# Side-chain changes in a minibinder against an ABC transporter subunit

A binder that meets exposed β-strands has two chemical demands to satisfy: backbone amides need hydrogen-bond partners, and the nonpolar side chains beside them need cover from water. The target posing this problem was the ATP-binding protein of a bacterial amino acid ABC transporter, possibly one domain of it. All structures and binding outcomes here were predictions, with no affinity measurements behind them.

Target sequence: MEQKTVLTVSGLVKRFGVLEVLKGIDLTAQRGEVVSIIGPSGTGKSTLLRCINFLEKPTCGSIAIGDVAVREPGGSRRDIAQLRSRTAMVFQSYNLFRNKTALQNVMEPMTQVQGVPEAEAQEEALRILQVVGLEDKRDSYPAHLSGGQQQRVGIGRAMAVKPEVMLFDEP

Starting 85-residue binder: MKLFDIFPDDGEGLKVKFFDIETNKSRKFTLYDYGDKLILENEDEIIEYKFSKEAAKELFTAARISEEQKPLDENQASFIPVLNN

Predicted structure:
Amino acid sequence: MEQKTVLTVSGLVKRFGVLEVLKGIDLTAQRGEVVSIIGPSGTGKSTLLRCINFLEKPTCGSIAIGDVAVREPGGSRRDIAQLRSRTAMVFQSYNLFRNKTALQNVMEPMTQVQGVPEAEAQEEALRILQVVGLEDKRDSYPAHLSGGQQQRVGIGRAMAVKPEVMLFDEP
Amino acid sequence: MKLFDIFPDDGEGLKVKFFDIETNKSRKFTLYDYGDKLILENEDEIIEYKFSKEAAKELFTAARISEEQKPLDENQASFIPVLNN
């Protein structure tokens, strides 16, 4: 079976003023692979994740996801937007819409950002809730969900984006 | 929820890459979960590995999301699942 590289990070550098947090990171990840980033606190693990989805702009180096690549400096806004759309960030501590049910929270990126018709978005969101084990909580508001259940709704919301790469950033 | 619930191994094991951010180096493994015993194989060479329960749990926590696991809640690893679809 042919291996397929989905994520390629090459020579990725990130500085904040004089502090160089990422020092030329090289990383690849193949379809179906989970990459675990190890290292002490403060070594740039969160910074690396945030550069991959361009929440932080790398100082230099390149990031490719699928057939879209951005090389800094000089990355185009269009290519950056395409690269970001192939990712979904999941935070341990995140904000669900408190006035929306679990189902409605998972539907949000589909209806509000992607313009998916509501009936189609609901069908997909129900499938996602089944995958994360919360179908029976579809009509529950966040106040009635445990912290772990809220996290699983957040994972479901990220899955609704249909990313090629999910990014789990420690809180 | 556990990482295997989203990314099942289908009996072929979970492909895991440990990337050391300080050394810029990776090691690839296939991880099999047999309950209280985890088997970790190196795909590039034949290496016999024996893991203690504590070492195996630490490795598994780095690759999993589970609300039932205290090490994951206390010492969250940063990881990047690359989806099959």

Each mutant was compared with the parent, the best design up to that point. All changes were in the binder.

## Leu14→Asp and Asp20→Asn

In the first strand, Leu14 touched target Val34 and Asp20 touched target Ile38. Predicted binding was essentially unchanged, and the parent stayed. Asn20 still met Ile38, while Asp14 had no steady partner, suggesting that the leucine contact was dispensable.

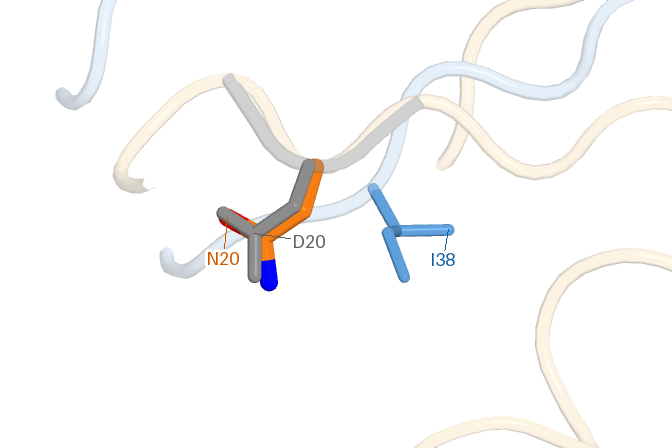
Asp20→Asn beside target Ile38, with the old side chain gray, the new one orange and the target blue. In every panel, a dashed line is a polar contact in that particular model; the description keeps to bonds found in a majority of the models.

## Val82→His

Loop residue Val82 lay against target Val6, Ala29, Gln30 and Arg31 and made backbone hydrogen bonds with Gly32 and Glu33. The mutant matched the parent in silico and was set aside. The binder shifted and His82 found no lasting contact, so the contacts did not explain this tolerance.

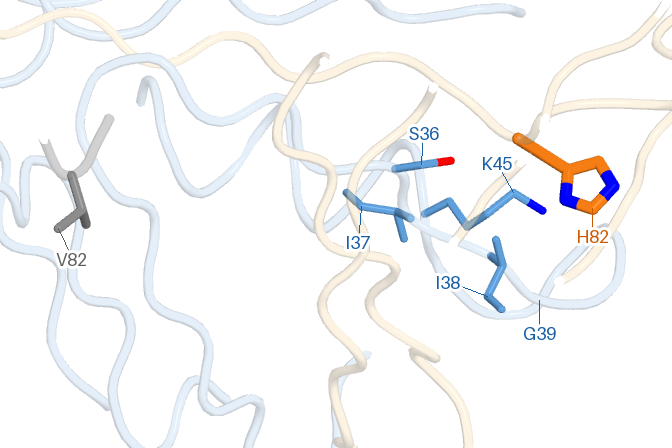
Val82→His near target Ser36, Ile37 and Lys45, with the old binder overlaid on the new pose.

## Phe19→Val and Phe79→Trp

Phe19, in the first strand, covered target Ile25 and Leu27; Phe79, in the fifth, covered target Val34, Ser36 and Phe168. The mutant was predicted to bind more weakly and was dropped. Val19 kept only its backbone bonds, and Trp79 met target Pro163 and Met166 in a shifted pose. Either lost nonpolar cover or the bulkier indole could have been responsible.

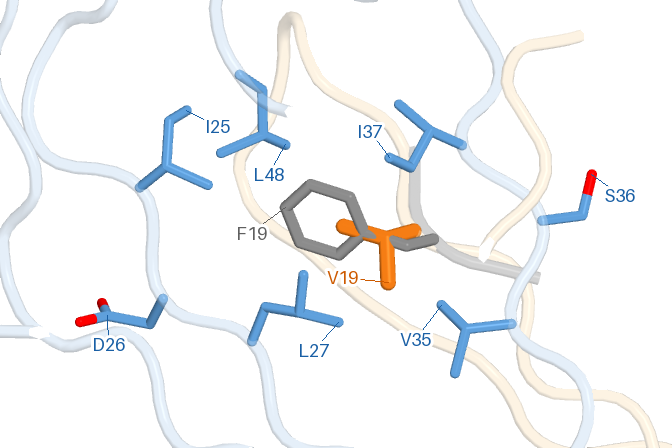
Phe19→Val near target Ile25, Leu27 and Ser36.

## Met1→Phe, Lys15→Arg and Phe18→Trp

Terminal Met1 touched target Val132 and Arg152. In the first strand, Lys15 met target Glu33, and Phe18 met target Ser36 and Ile38. Expected affinity stayed level, so the parent remained. Phe1 retained Val132, Arg15 hydrogen-bonded to the backbone of target Arg31, and Trp18 only grazed its partners. Gains and losses may have cancelled.

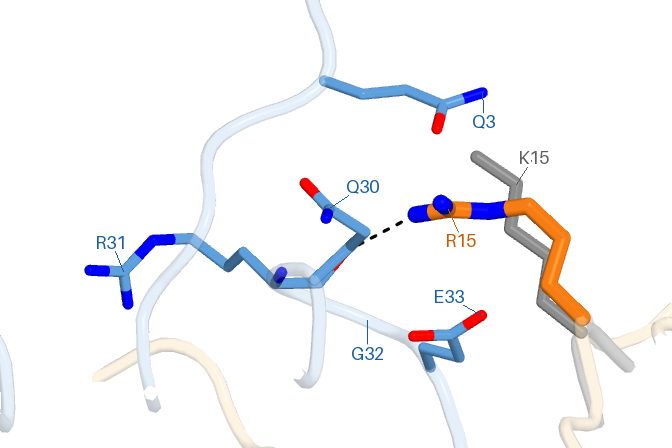
Lys15→Arg near target Gln3, Arg31 and Glu33.

## Tyr49→Ala and Asn84→Gln

Tyr49, in the fourth strand, had no steady partner, while loop residue Asn84 hydrogen-bonded to the backbone of target Gly32. The pair was neutral in silico and was not kept. Neither new residue held a contact in the shifted pose, so that hydrogen bond probably contributed little.

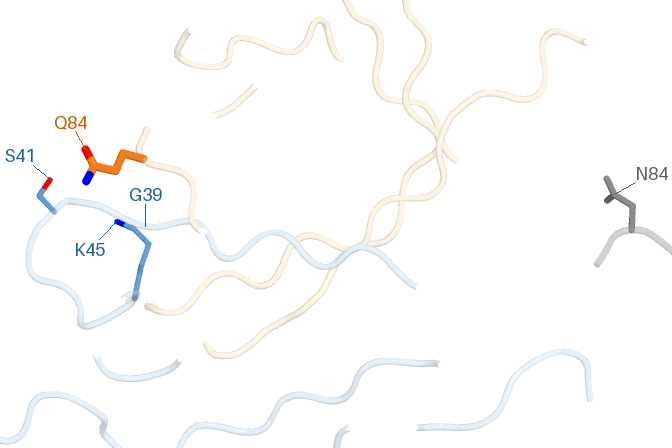
Asn84→Gln near target Gly39, Ser41 and Lys45, with the old binder overlaid on the new pose.

## Lys15→Met, Glu22→Arg and Gln76→Glu

Lys15 rested on target Glu33. In the loops, Glu22 touched target Pro40 and Thr43, and Gln76 touched target Glu170. Predicted binding held steady, leaving the parent in place. Met15 and Arg22 kept the same partners, suggesting that charge mattered little there. Glu76 lost Glu170, perhaps through repulsion.

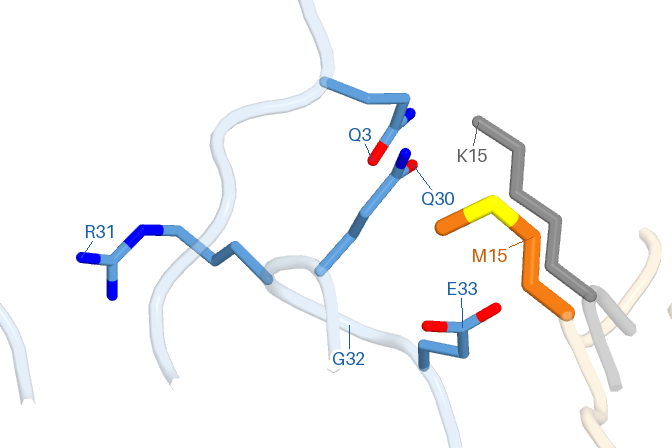
Lys15→Met near target Arg31, Gly32 and Glu33.

## Lys15→Pro and Ile21→Asp

Besides touching target Glu33, Lys15 paired with the backbone of target Val34. Loop residue Ile21 sat among target Ile37, Thr43, Gly44, Lys45 and Leu48. The mutant was predicted to bind more tightly and became the parent.

Both positions lost contacts: Pro15, which lacks an amide hydrogen, only brushed Val34, and Asp21 kept just its backbone bond to target Ile38. The binder moved, however, and its Ile6 and Phe7 replaced Met1 against target Arg152 and Val132. The benefit may have come from this reseating, though neither change was tested alone.

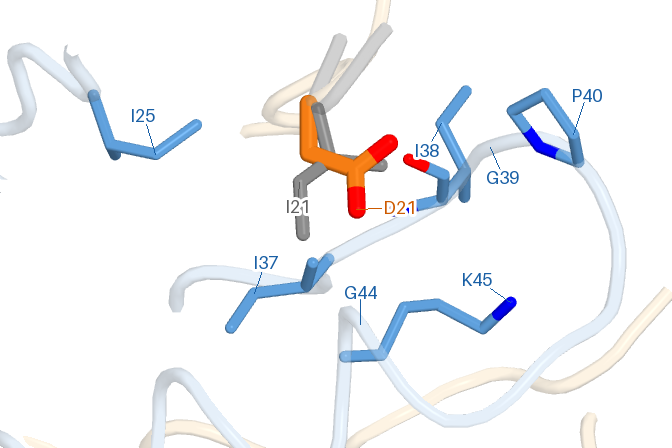
Ile21→Asp near target Ile38, Gly44 and Lys45.

## Phe19→Tyr

Phe19 now lay across target Ile25, Asp26 and Leu27. Tyrosine gave a comparable predicted binder and was not adopted. It touched target Ile25, Leu27 and Ile37 and preserved the backbone pairing, suggesting that the ring did the work and the hydroxyl added little.

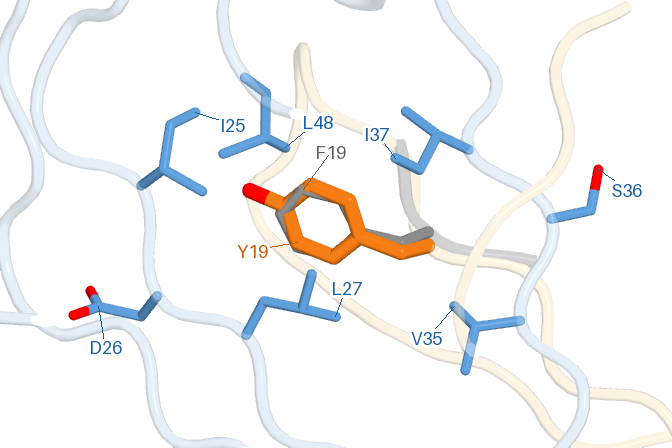
Phe19→Tyr near target Ile25, Leu27 and Ile37.

## Val16→Thr, Glu74→Asp and Ala77→Gly

Val16, in the first strand, grazed target Val34. In a loop, Glu74 brushed target Arg31 and Ala77 rested on target Met166. A large predicted loss followed, and the mutant was discarded. It could not be placed reliably, so its contacts were unknown. Added polarity in the strand or glycine's flexibility might have unsettled the binder.

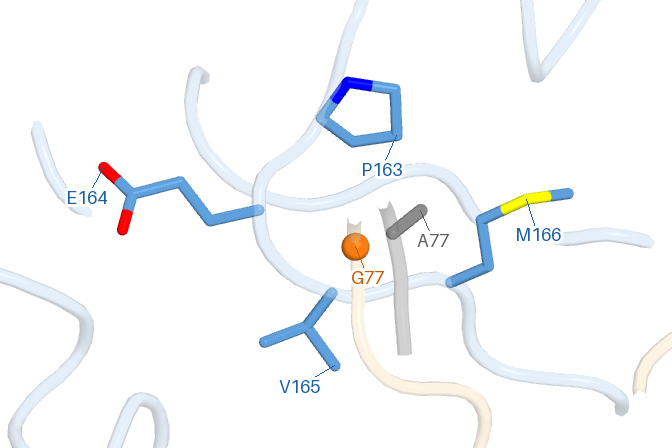
Ala77→Gly with target Pro163, Glu164, Val165 and Met166.

## Ala62→Leu

Ala62, on the binder's helix, scarcely reached target Val34. This single change was expected to enhance affinity and was carried forward. Leu62 settled against target Ile155 and Phe168, probably filling a nonpolar space too deep for a methyl group. Elsewhere, binder Phe19 gained target Leu48, and binder Asp21 hydrogen-bonded to the backbone of target Lys45.

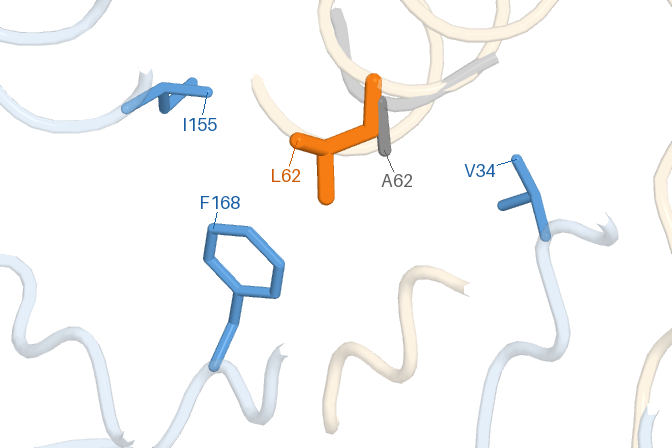
Ala62→Leu near target Val34, Ile155 and Phe168.

## Asn24→Ser and Leu62→Thr

Asn24, in the second strand, hydrogen-bonded to target Gly24 and Asp26, while Leu62 covered target Ile155 and Phe168. The mutant underperformed by a wide margin in silico and was rejected. No dependable pose emerged. Serine may have been too short for the hydrogen bonds, or threonine too small and polar for the nonpolar patch.

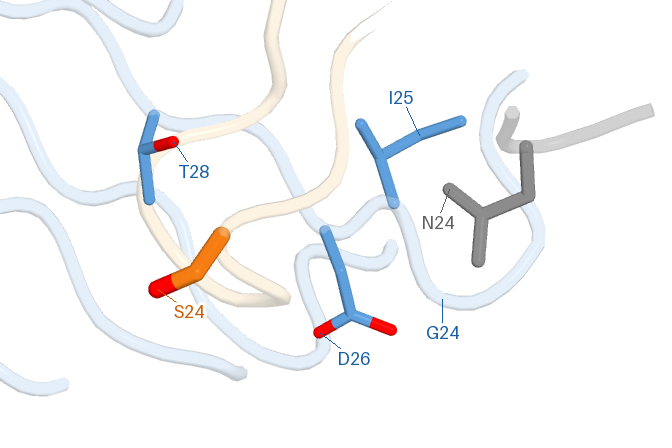
Asn24→Ser near target Gly24, Ile25 and Asp26, with the mutant overlaid on the parent's pose.

## Lys25→Ile, Glu54→Arg and Glu58→Leu

Lys25, in the second strand, and Glu54, on the helix, had no steady partners. One turn along, Glu58 skimmed target Gln92, Gln151 and Phe168. The mutant outperformed the parent in silico and replaced it.

Arg54 touched target Gln92 and formed a salt bridge with target Glu170, Leu58 pressed against Phe168, and Ile25 made no lasting contact. Exchanging two acids for a complementary charge and a nonpolar group plausibly suited this surface, but the contributions were not separated.

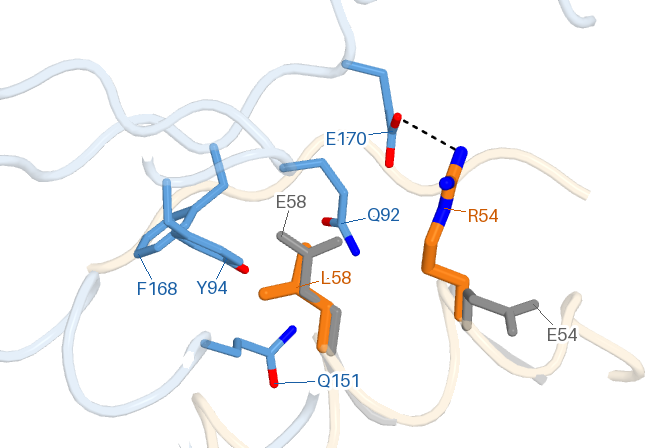
Glu58→Leu and Glu54→Arg near target Gln92, Phe168 and Glu170.

## Glu68→Asn and Ser78→Leu

Helix residue Glu68 lightly touched target Val131. Ser78, in the fifth strand, hydrogen-bonded to the backbones of target Gln30, Gly32, Glu164 and Met166. Computed binding was about the same, and the parent stood. Asn68 bonded to the Val131 backbone, while Leu78 gave up the Gln30 and Gly32 bonds for packing that included target Val6, Leu7 and Val165, possibly an even trade.

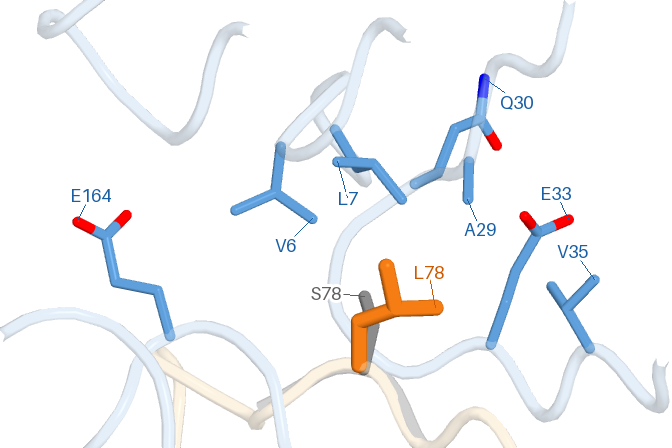
Ser78→Leu near target Val6, Leu7 and Ala29.

## Asn24→Phe and Pro81→Trp

Asn24 held its hydrogen bonds to target Gly24 and Asp26; Pro81, in the fifth strand, touched target Ser36 and paired with Ile37. The result was a poorer predicted binder, which was not kept. Trp81 added contacts with target Val35 and Phe168, but Phe24 made no hydrogen bonds. Their loss was a plausible cause, consistent with the serine mutant, although tryptophan's bulk could also have contributed.

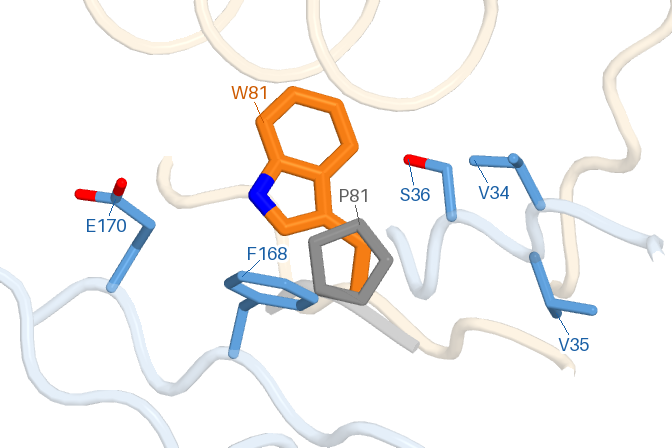
Pro81→Trp near target Val35, Ser36 and Phe168.

## Phe19→Ala and Gln76→Leu

Phe19 covered target Ile25, Asp26, Leu27 and Leu48, and Gln76 now touched target Gly32. The changes were expected to reduce affinity and were dropped. Leu76 added a backbone bond to Gly32, while Ala19 retained only its backbone pairing. Together with the valine and tyrosine mutants, this suggested a preference for a ring at binder position 19.

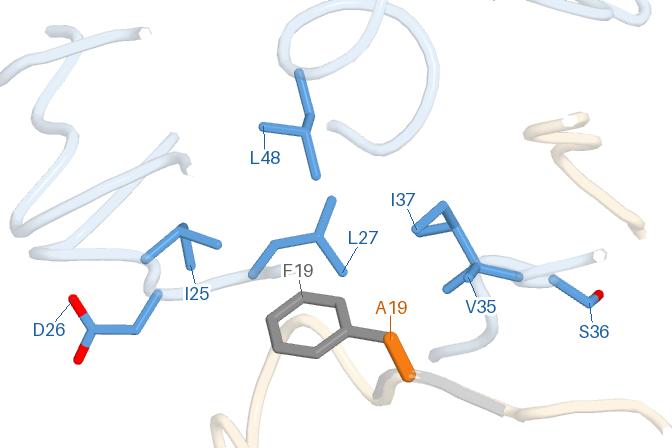
Phe19→Ala near target Ile25, Leu27 and Leu48.

## The final design and what the target favored

The best design carried Lys15→Pro, Ile21→Asp, Lys25→Ile, Glu54→Arg, Glu58→Leu and Ala62→Leu. It was predicted to bind far more tightly than the starting binder, with a confidently modelled interface.

Final sequence: MKLFDIFPDDGEGLPVKFFDDETNISRKFTLYDYGDKLILENEDEIIEYKFSKRAAKLLFTLARISEEQKPLDENQASFIPVLNN

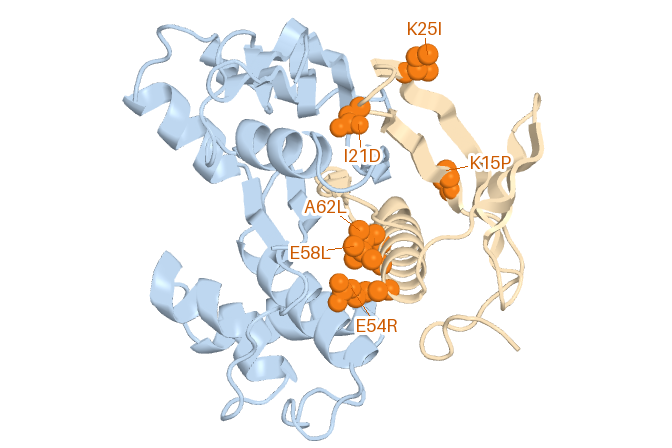
The final complex, with the target pale blue, the binder pale orange and the changed side chains as orange spheres.

The predictions favored a binder whose first and fifth strands paired with the target backbone, around target residues 33–38 and 164–168. Binder Phe18, Phe19, Phe79 and Ile80 supplied nonpolar cover, with phenylalanine or tyrosine suiting position 19. On the helix, the clearest preference was for leucine at 62, against target Ile155 and Phe168. Nonpolar Leu58 and a positive Arg54 facing target Glu170 were favored as part of a group, and Pro15 and Asp21 only as a pair. Binder position 24 appeared to need a hydrogen-bonding side chain with asparagine's reach.

The predictions disfavored mutants that shrank Phe19, replaced Asn24, made position 62 polar, put tryptophan at 79 or 81, or combined Thr16, Asp74 and Gly77. Each of these warnings rested on several changes made together.